The target was a bacterial transcriptional regulator of the XRE family.

Target sequence: MNGHNEITIEEGGANVYADLGYTDAAEMQRKSQLAGEIARAIKARRLTQEDAATLLGIDQSKVSRITRGQFRGVSEAKLLELVARLGHDVKIVVGPVRRRAGKIELQFA

Starting minibinder sequence: SETPEEKEARNLRIAKEARKTLAKILKKVLKLADKGAKNPEKKDKYDAQIDTLTIQGMNVIADAKERMSQ

Predicted starting complex, target first:
């Protein structure tokens, strides 16, 4: 009964950059998630490019580049700031120490 | 009103459709990665296209999840 309430869409790994062997795959995945959320939030609020630029504090051309996926030249910290300007509360929780190298992952609520 | 069985069938169709679209996106990503390996001077160009497709894939997943929640 509960099994059919968890229909999944992803197959195997969810990080295409890791599948392709990129050394910065975790960072690229996080940036792509943030850029994707920025694009979706702008669309959901029906903001024009001009209004989005004003809200985000960046010029229109940068809004357009980020929403088209040109996020590699934008720092993760900047992308987090932009997500927050769109109305997300961002809370960073550093978990307990592990015996292995830790991982940095984004999880949207 | 929609029965639980009808909702499950609808959600399975939505998920199947999304997986097909994601498979097509993945095929494009793999071809671009191959082009970058064979043509290193243009790798940045192909990586930019891979980044766009990654966002498109995330949107496919998000749209399907929203439709299934309705």
């Amino acid at each position: 009964m509960n099994g059919h309430n968890e229909i999944t869409i992803e197959e195997g790994g969810a990080n295409v950059y890791a599948d392709l062997g990129y050394t910065d795959a975790a960072e690229m995945q996080r940036k792509s998630q943030l850029a994707g959320e920025i694009a979706r939030a702008i669309k959901a609020r029906r903001l024009t490019q001009e209004d989005a630029a004003t809200l985000l504090g960046i010029d229109q051309s940068k809004v357009s580049r980020i929403t088209r996926g040109q996020f590699r030249g934008v720092s993760e910290a900047k992308l987090l700031e932009l997500v927050a300007r769109l109305g997300h509360d961002v809370k960073i929780v550093v978990g307990p120490v592990r015996r292995r190298a830790g991982k940095i992952e984004l999880q949207f609520a | 009103s929609e029965t639980p069985e009808e909702k499950e069938a609808r959600n399975l169709r939505i998920a199947k459709e999304a997986r097909k679209t994601l498979a097509k996106i993945l095929k494009k990503v793999l071809k671009l990665a191959d082009k970058g390996a064979k043509n290193p001077e243009k790798k940045d160009k192909y990586d930019a296209q891979i980044d766009t497709l990654t966002i498109q894939g995330m949107n496919v997943i998000a749209d399907a999840k929203e439709r299934m929640s309705q």

All structures and binding effects described here were computed, not measured.

## Trial 1: K65R

K65, on the binder's second helix, grazed target I9. When it came to K65R, predicted binding stayed about where it was. The arginine formed a salt bridge with target E10 to no evident benefit, and the starting design remained the current lead.

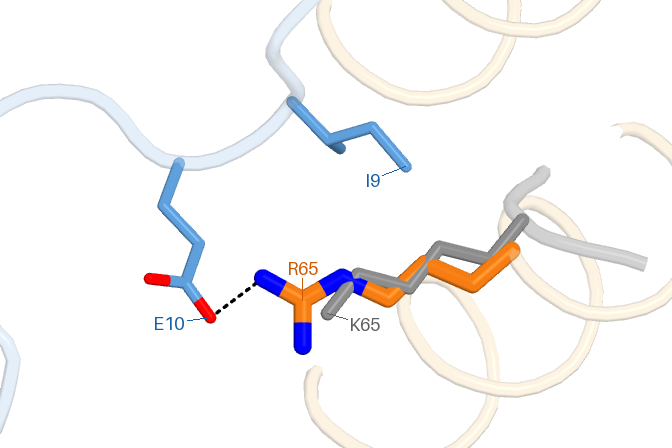
K65R beside target I9 and E10, with the old side chain gray, the new one orange and target residues blue. Here and below, any dashes link polar atoms that lie close in one sampled model; the text follows the consensus of the predictions, so the two can differ.

## Trial 2: A18L/I55P

Binder A18, on the first helix, brushed target I9, while I55, on the second, lay against target A35, G36, G69 and F71. Once A18L/I55P was in the sequence, expected affinity was essentially unchanged. The binder adopted a different pose, with P55 against target S32 and G36 and L18 lacking a stable partner. Neither mutation was kept.

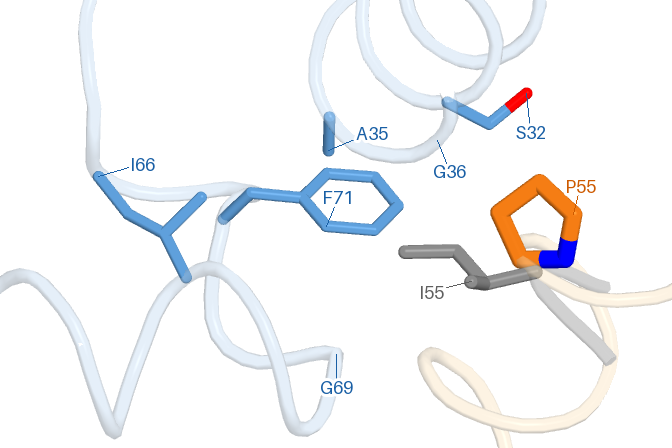
I55P with target S32, A35, G36, G69 and F71.

## Trial 3: K43L

Binder K43, on the second helix, made slight contact with target Y22. K43L was worth a look because it impaired predicted binding. The variant could not be placed reliably on the target, so no contacts explained the loss.

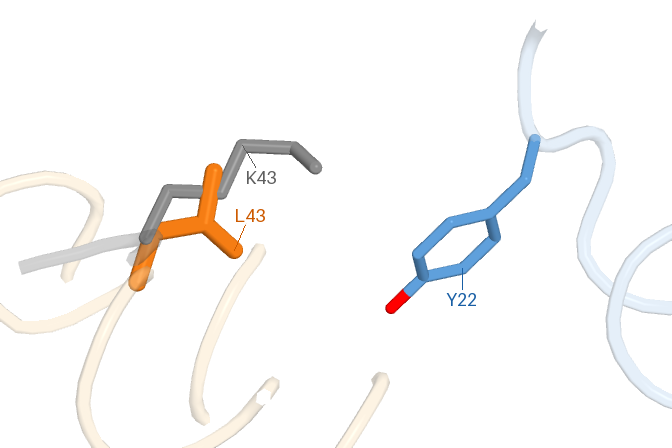
K43L near target Y22.

## Trial 4: G57K

Binder G57, on the second helix, had no lasting contact with the target. With G57K, modelled binding improved, and the variant became the current lead. The lysine lay along target E10 and formed a salt bridge with it, although binder I55 lost contact with target G36. The charge pair probably helped, and replacing glycine may also have steadied the helix.

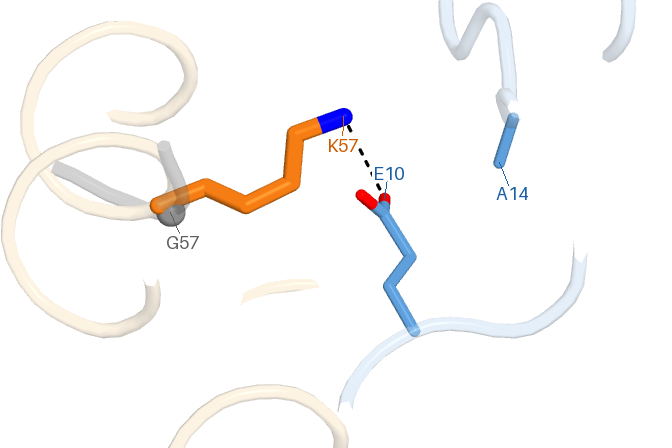
G57K with target E10 and A14.

## Trial 5: T54V

Binder T54, a turn earlier, formed a hydrogen bond with target Y17. Once T54V was in place, predicted affinity was higher, and the mutation was carried forward. Valine rested against target V16 and Y17, while binder V29 reached target L20 and binder K57 shifted its packing from target E10 to V16. Exchanging a hydroxyl for a methyl group apparently suited this largely nonpolar patch.

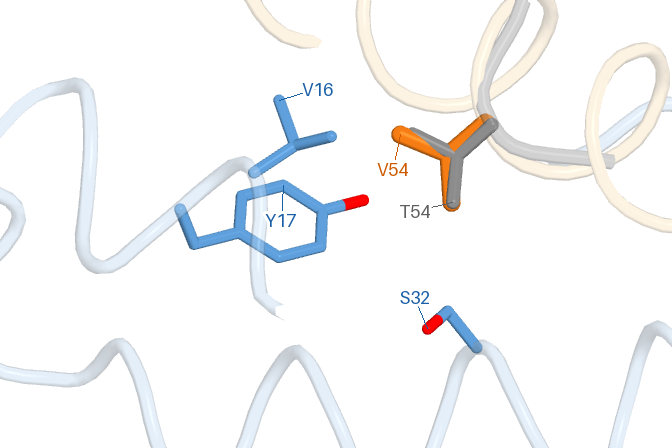
T54V with target V16, Y17 and S32.

## Trial 6: A62G

Binder A62, late in the second helix, leaned on target R40. A62G was of interest because it hardly moved computed binding. Glycine gave up the contact, suggesting that the alanine's methyl group contributed little. The current lead kept A62.

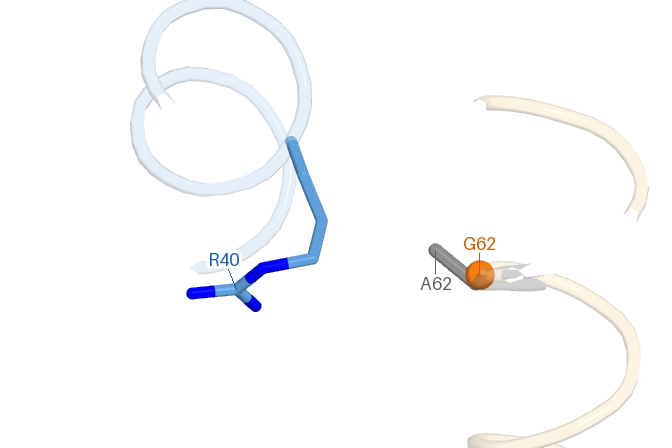
A62G beside target R40.

## Trial 7: D51E

Binder D51, midway along the second helix, hydrogen-bonded to target Y17, lay against F71 and R72, and formed a salt bridge with R72. When it came to D51E, predicted binding worsened. Glutamate kept the salt bridge, touched target M28, G69 and F71, and bonded to the backbone of F71 and R72, but lost the bond to Y17. Since the charge was unchanged, the shorter aspartate probably had the better geometry, and it stayed.

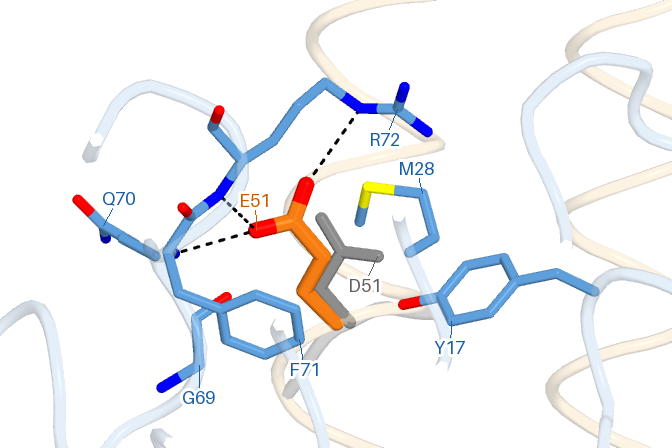
D51E with target Y17, M28, G69, F71 and R72.

## Trial 8: I55F

In the current lead, binder I55 contacted target A35 and F71. Once I55F was introduced, expected affinity rose, and this variant took over. The ring spread across A35, G36 and A39 of a target helix and the neighboring T67, R68 and G69. The small helical side chains plausibly left room for a broad aromatic group.

Elsewhere, binder K57 gained a hydrogen bond to the backbone of target A14. Binder T52 lost its bond to the backbone of target R68, M58 loosened from target S32, and D63 lost a salt bridge with target K43.

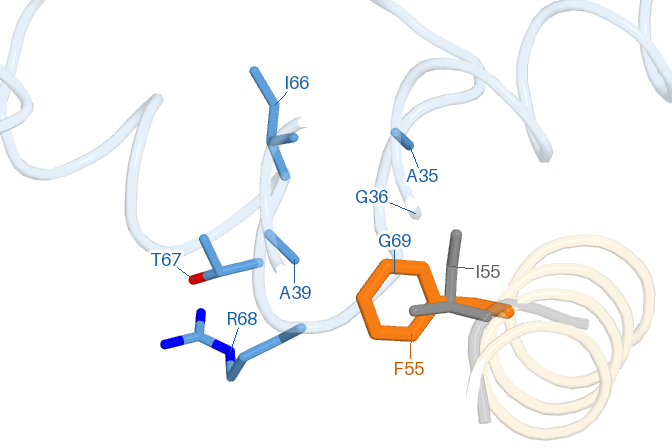
I55F with target A35, G36, A39, T67, R68 and G69.

## Trial 9: F55R/M58T

Binder F55 covered that same patch, while M58 skimmed target Q29, S32, Q33 and R40. F55R/M58T merited attention because it severely impaired predicted binding. Arginine still touched target A35, G36, A39 and T67 and bonded to the T67 backbone, but no longer covered R68 and G69. T58 met target Q33.

Replacing the ring with a positive charge near target R68 was a plausible cause, though the two mutations were not separated. New contacts from binder N59 and D63 to target R40 did not compensate, and the pair was dropped.

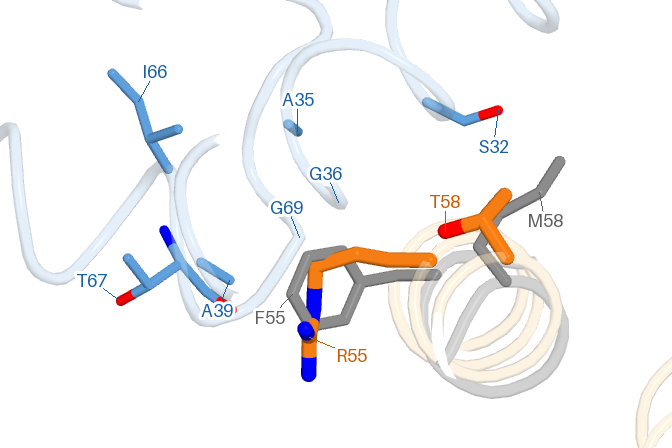
F55R/M58T with target S32, A35, G36, A39, T67 and G69.

## Trial 10: F55I/K57G

Binder F55 spanned the target segments around G36 and R68, and K57 touched target V16 and bonded to the A14 backbone. With F55I/K57G, which restored two starting residues, modelled binding became far worse. Isoleucine contacted target S32, A35, G36 and F71, and glycine held nothing consistently. Binder I50 and V54 also lost target L20 and V16, respectively. The result agreed with the earlier single mutations, and F55 and K57 were retained.

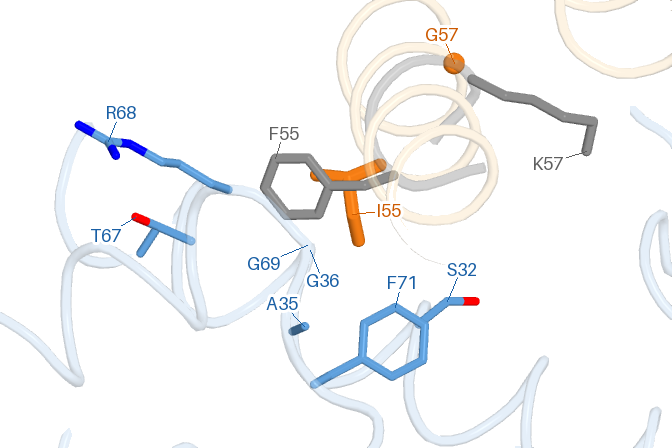
F55I/K57G with target S32, A35, G36, T67, R68, G69 and F71.

## Trial 11: A64R

Binder A64, near the end of the second helix, just reached target I9. Once A64R was in the sequence, predicted affinity was about the same. Arginine formed a salt bridge with target E11, but binder L12, R19 and M68 lost their contacts with target I7, T8 and I9, respectively. Gain and loss may have cancelled, and the current lead stood.

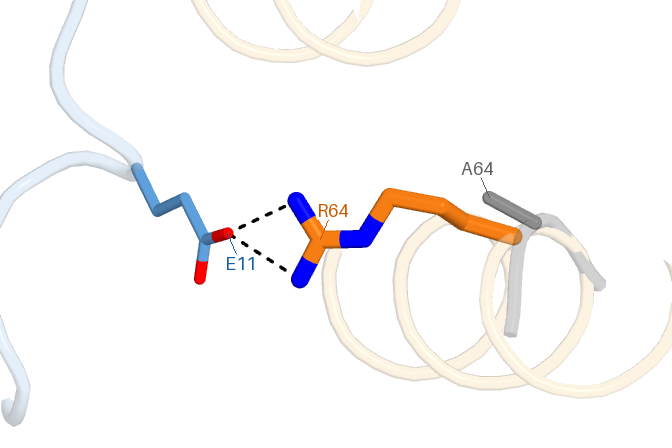
A64R near target E11, with the old binder laid onto the new pose.

## Trial 12: T52V/M58G

Both binder residues sat loosely at the interface on the second helix, T52 beside target R68 and G69, and M58 beside target Q29, S32, Q33 and R40. T52V/M58G was worth a look because it improved computed binding, and the variant became the current lead.

V52 remained only lightly engaged, G58 grazed target R40, and binder N59 gained a hydrogen bond to that arginine. Removing the methionine may have eased this approach, but the contacts explained little, and neither mutation could be credited alone.

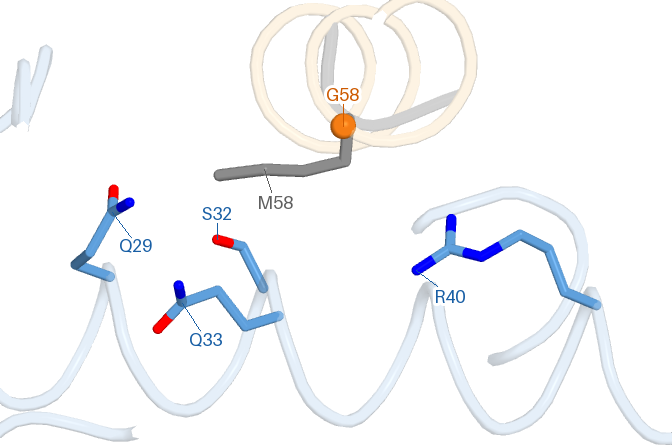
M58G with target Q29, S32, Q33 and R40.

## Trial 13: N11Y

Binder N11, on the first helix, rested against target I7. When it came to N11Y, predicted binding held roughly level. Tyrosine met the same loop residue and found no further partner, so its larger surface seemed to go unused. The mutation was not adopted.

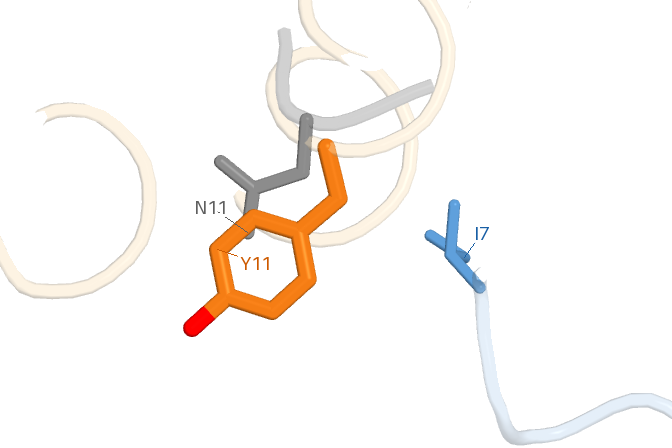
N11Y beside target I7.

## Trial 14: V54E/A64D

Binder V54 sat against target V16 and Y17, and A64 brushed target I9. Once V54E/A64D was in place, expected affinity was far lower. The pose changed, and neither acidic residue kept a stable target contact. A carboxylate facing the nonpolar patch was the likelier problem, although D64 might also have been repelled by target E10 and E11. Both mutations were discarded.

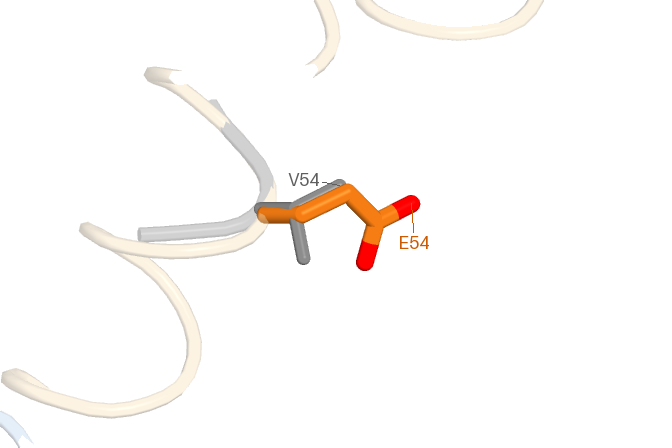
V54E, with the old binder laid onto the new pose and no target residue close enough to be drawn.

## Trial 15: E8I/A33L

On the binder's first helix, E8 lightly touched target I7 and A33 lay against target L20. E8I/A33L was of interest because it weakened predicted binding. Binder I8 remained peripheral, while L33 reached target L20 and Y22, and binder I50 lost its contact with L20. The bulkier leucine may have crowded that corner, though a cost from E8I could not be excluded. The current lead was unchanged.

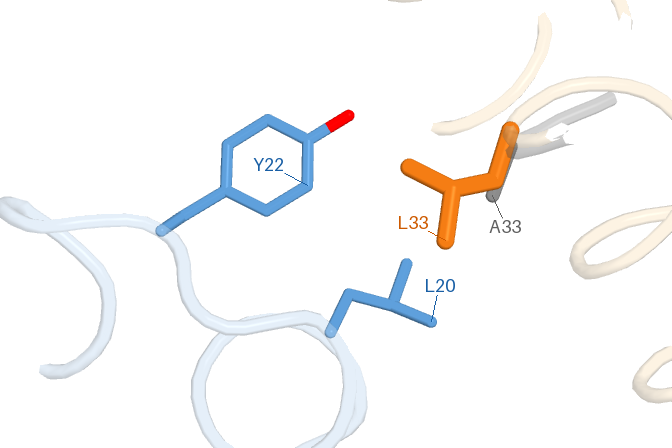
A33L with target L20 and Y22.

## Trial 16: F55W

Binder F55 lay across target A35, G36, A39, T67, R68 and G69. With F55W, modelled binding stayed about where it was. Tryptophan kept all of these partners except G36 and A39. The site appeared to accept a larger aromatic ring without rewarding it, and phenylalanine remained.

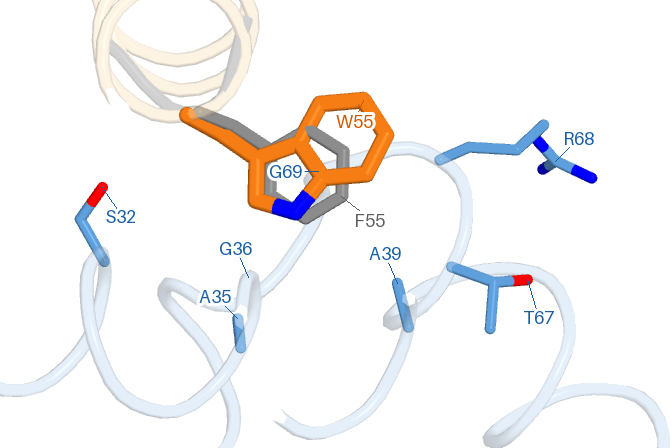
F55W with target A35, G36, A39, T67, R68 and G69.

## Trial 17: L12Q/D47S

Binder L12, on the first helix, contacted target I7, while D47, on the second, lay against target Y22 and hydrogen-bonded to it. Once L12Q/D47S was introduced, predicted affinity was little changed. Glutamine and serine preserved these interactions, suggesting that neither the leucine nor the negative charge was essential. The pair was not carried forward.

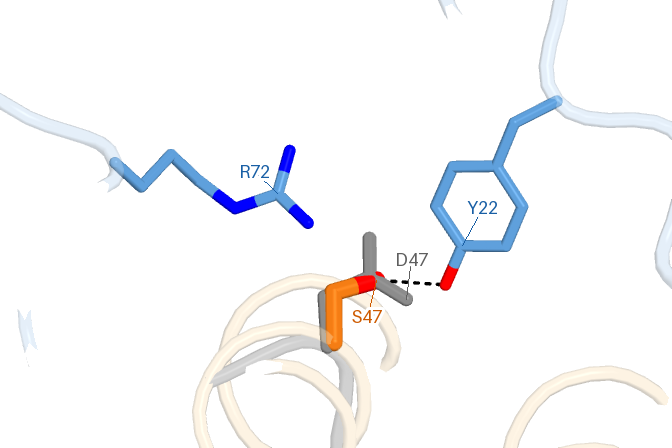
D47S with target Y22 and R72.

## Trial 18: D51V/M68F

Binder D51 bonded to target Y17, touched F71 and paired with R72, while M68, at the end of the second helix, rested on target I9. D51V/M68F merited attention because it greatly impaired computed binding. Valine touched target Y17, G69 and F71 but made neither the hydrogen bond nor the salt bridge, and F68 reached target I7 and I9.

Binder V54, F55 and K57 also lost packing against target Y17, R68 and V16, respectively, although V52 settled against R68. Losing the aspartate's polar interactions was the likely cause, but M68F was never tried alone. Neither was kept.

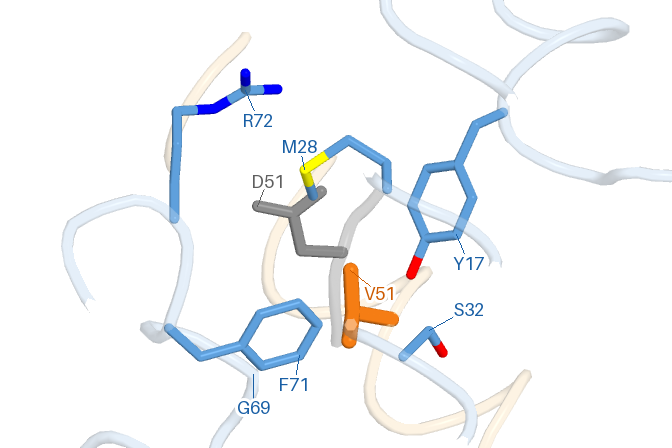
D51V with target Y17, G69, F71 and R72.

## Trial 19: D47W

Binder D47 held target Y22 through packing and a hydrogen bond. When it came to D47W, predicted binding was much as before. Tryptophan lost the bond but covered target Y17, L20 and Y22, and binder A64 gained contact with target I9. The wider nonpolar contact may only have replaced what was lost, and the current lead stood.

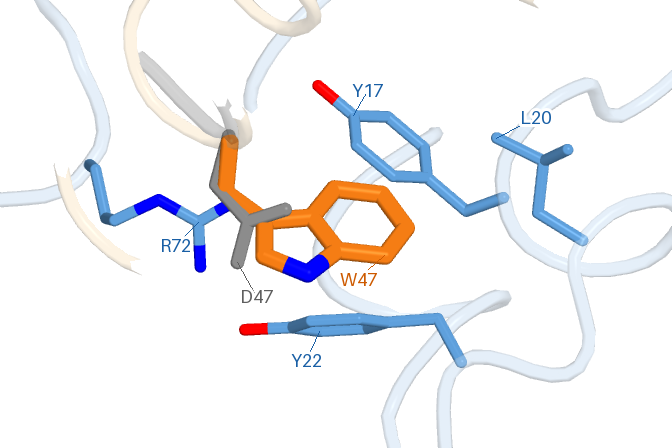
D47W with target Y17, L20, Y22 and R72.

## The final design and the target's preferences

The best design of the series carried T52V/T54V/I55F/K57 in place of G57, together with M58G. It was predicted to bind far better than the start, with a confidently modelled interface.

Final sequence: SETPEEKEARNLRIAKEARKTLAKILKKVLKLADKGAKNPEKKDKYDAQIDVLVFQKGNVIADAKERMSQ

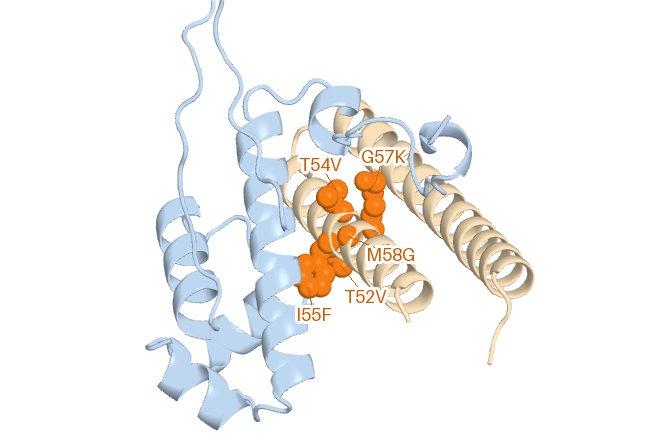
The whole final complex, with the target pale blue, the binder pale orange and side chains that differ from the start as orange spheres.

The predictions favored an interface centered on the binder's second helix. Position 51 suited aspartate, which joined target Y17 and R72. Position 54 suited a small nonpolar side chain against target V16 and Y17, and position 55 an aromatic ring between the target segments around G36 and R68. Lysine at 57 supplied both a positive charge for target E10 and a hydrocarbon stem for V16. Valine at 52 and glycine at 58 were favored as a pair.

Binder positions 11, 12, 47, 62 and 65 tolerated the substitutions tried, and new salt bridges from 64 or 65 brought no predicted gain. The predictions argued against lengthening binder D51 or replacing binder K43 with leucine. On the less direct evidence of paired mutations, they also favored avoiding a nonpolar residue at 51, a charge at 54 or 55, and extra bulk at 33.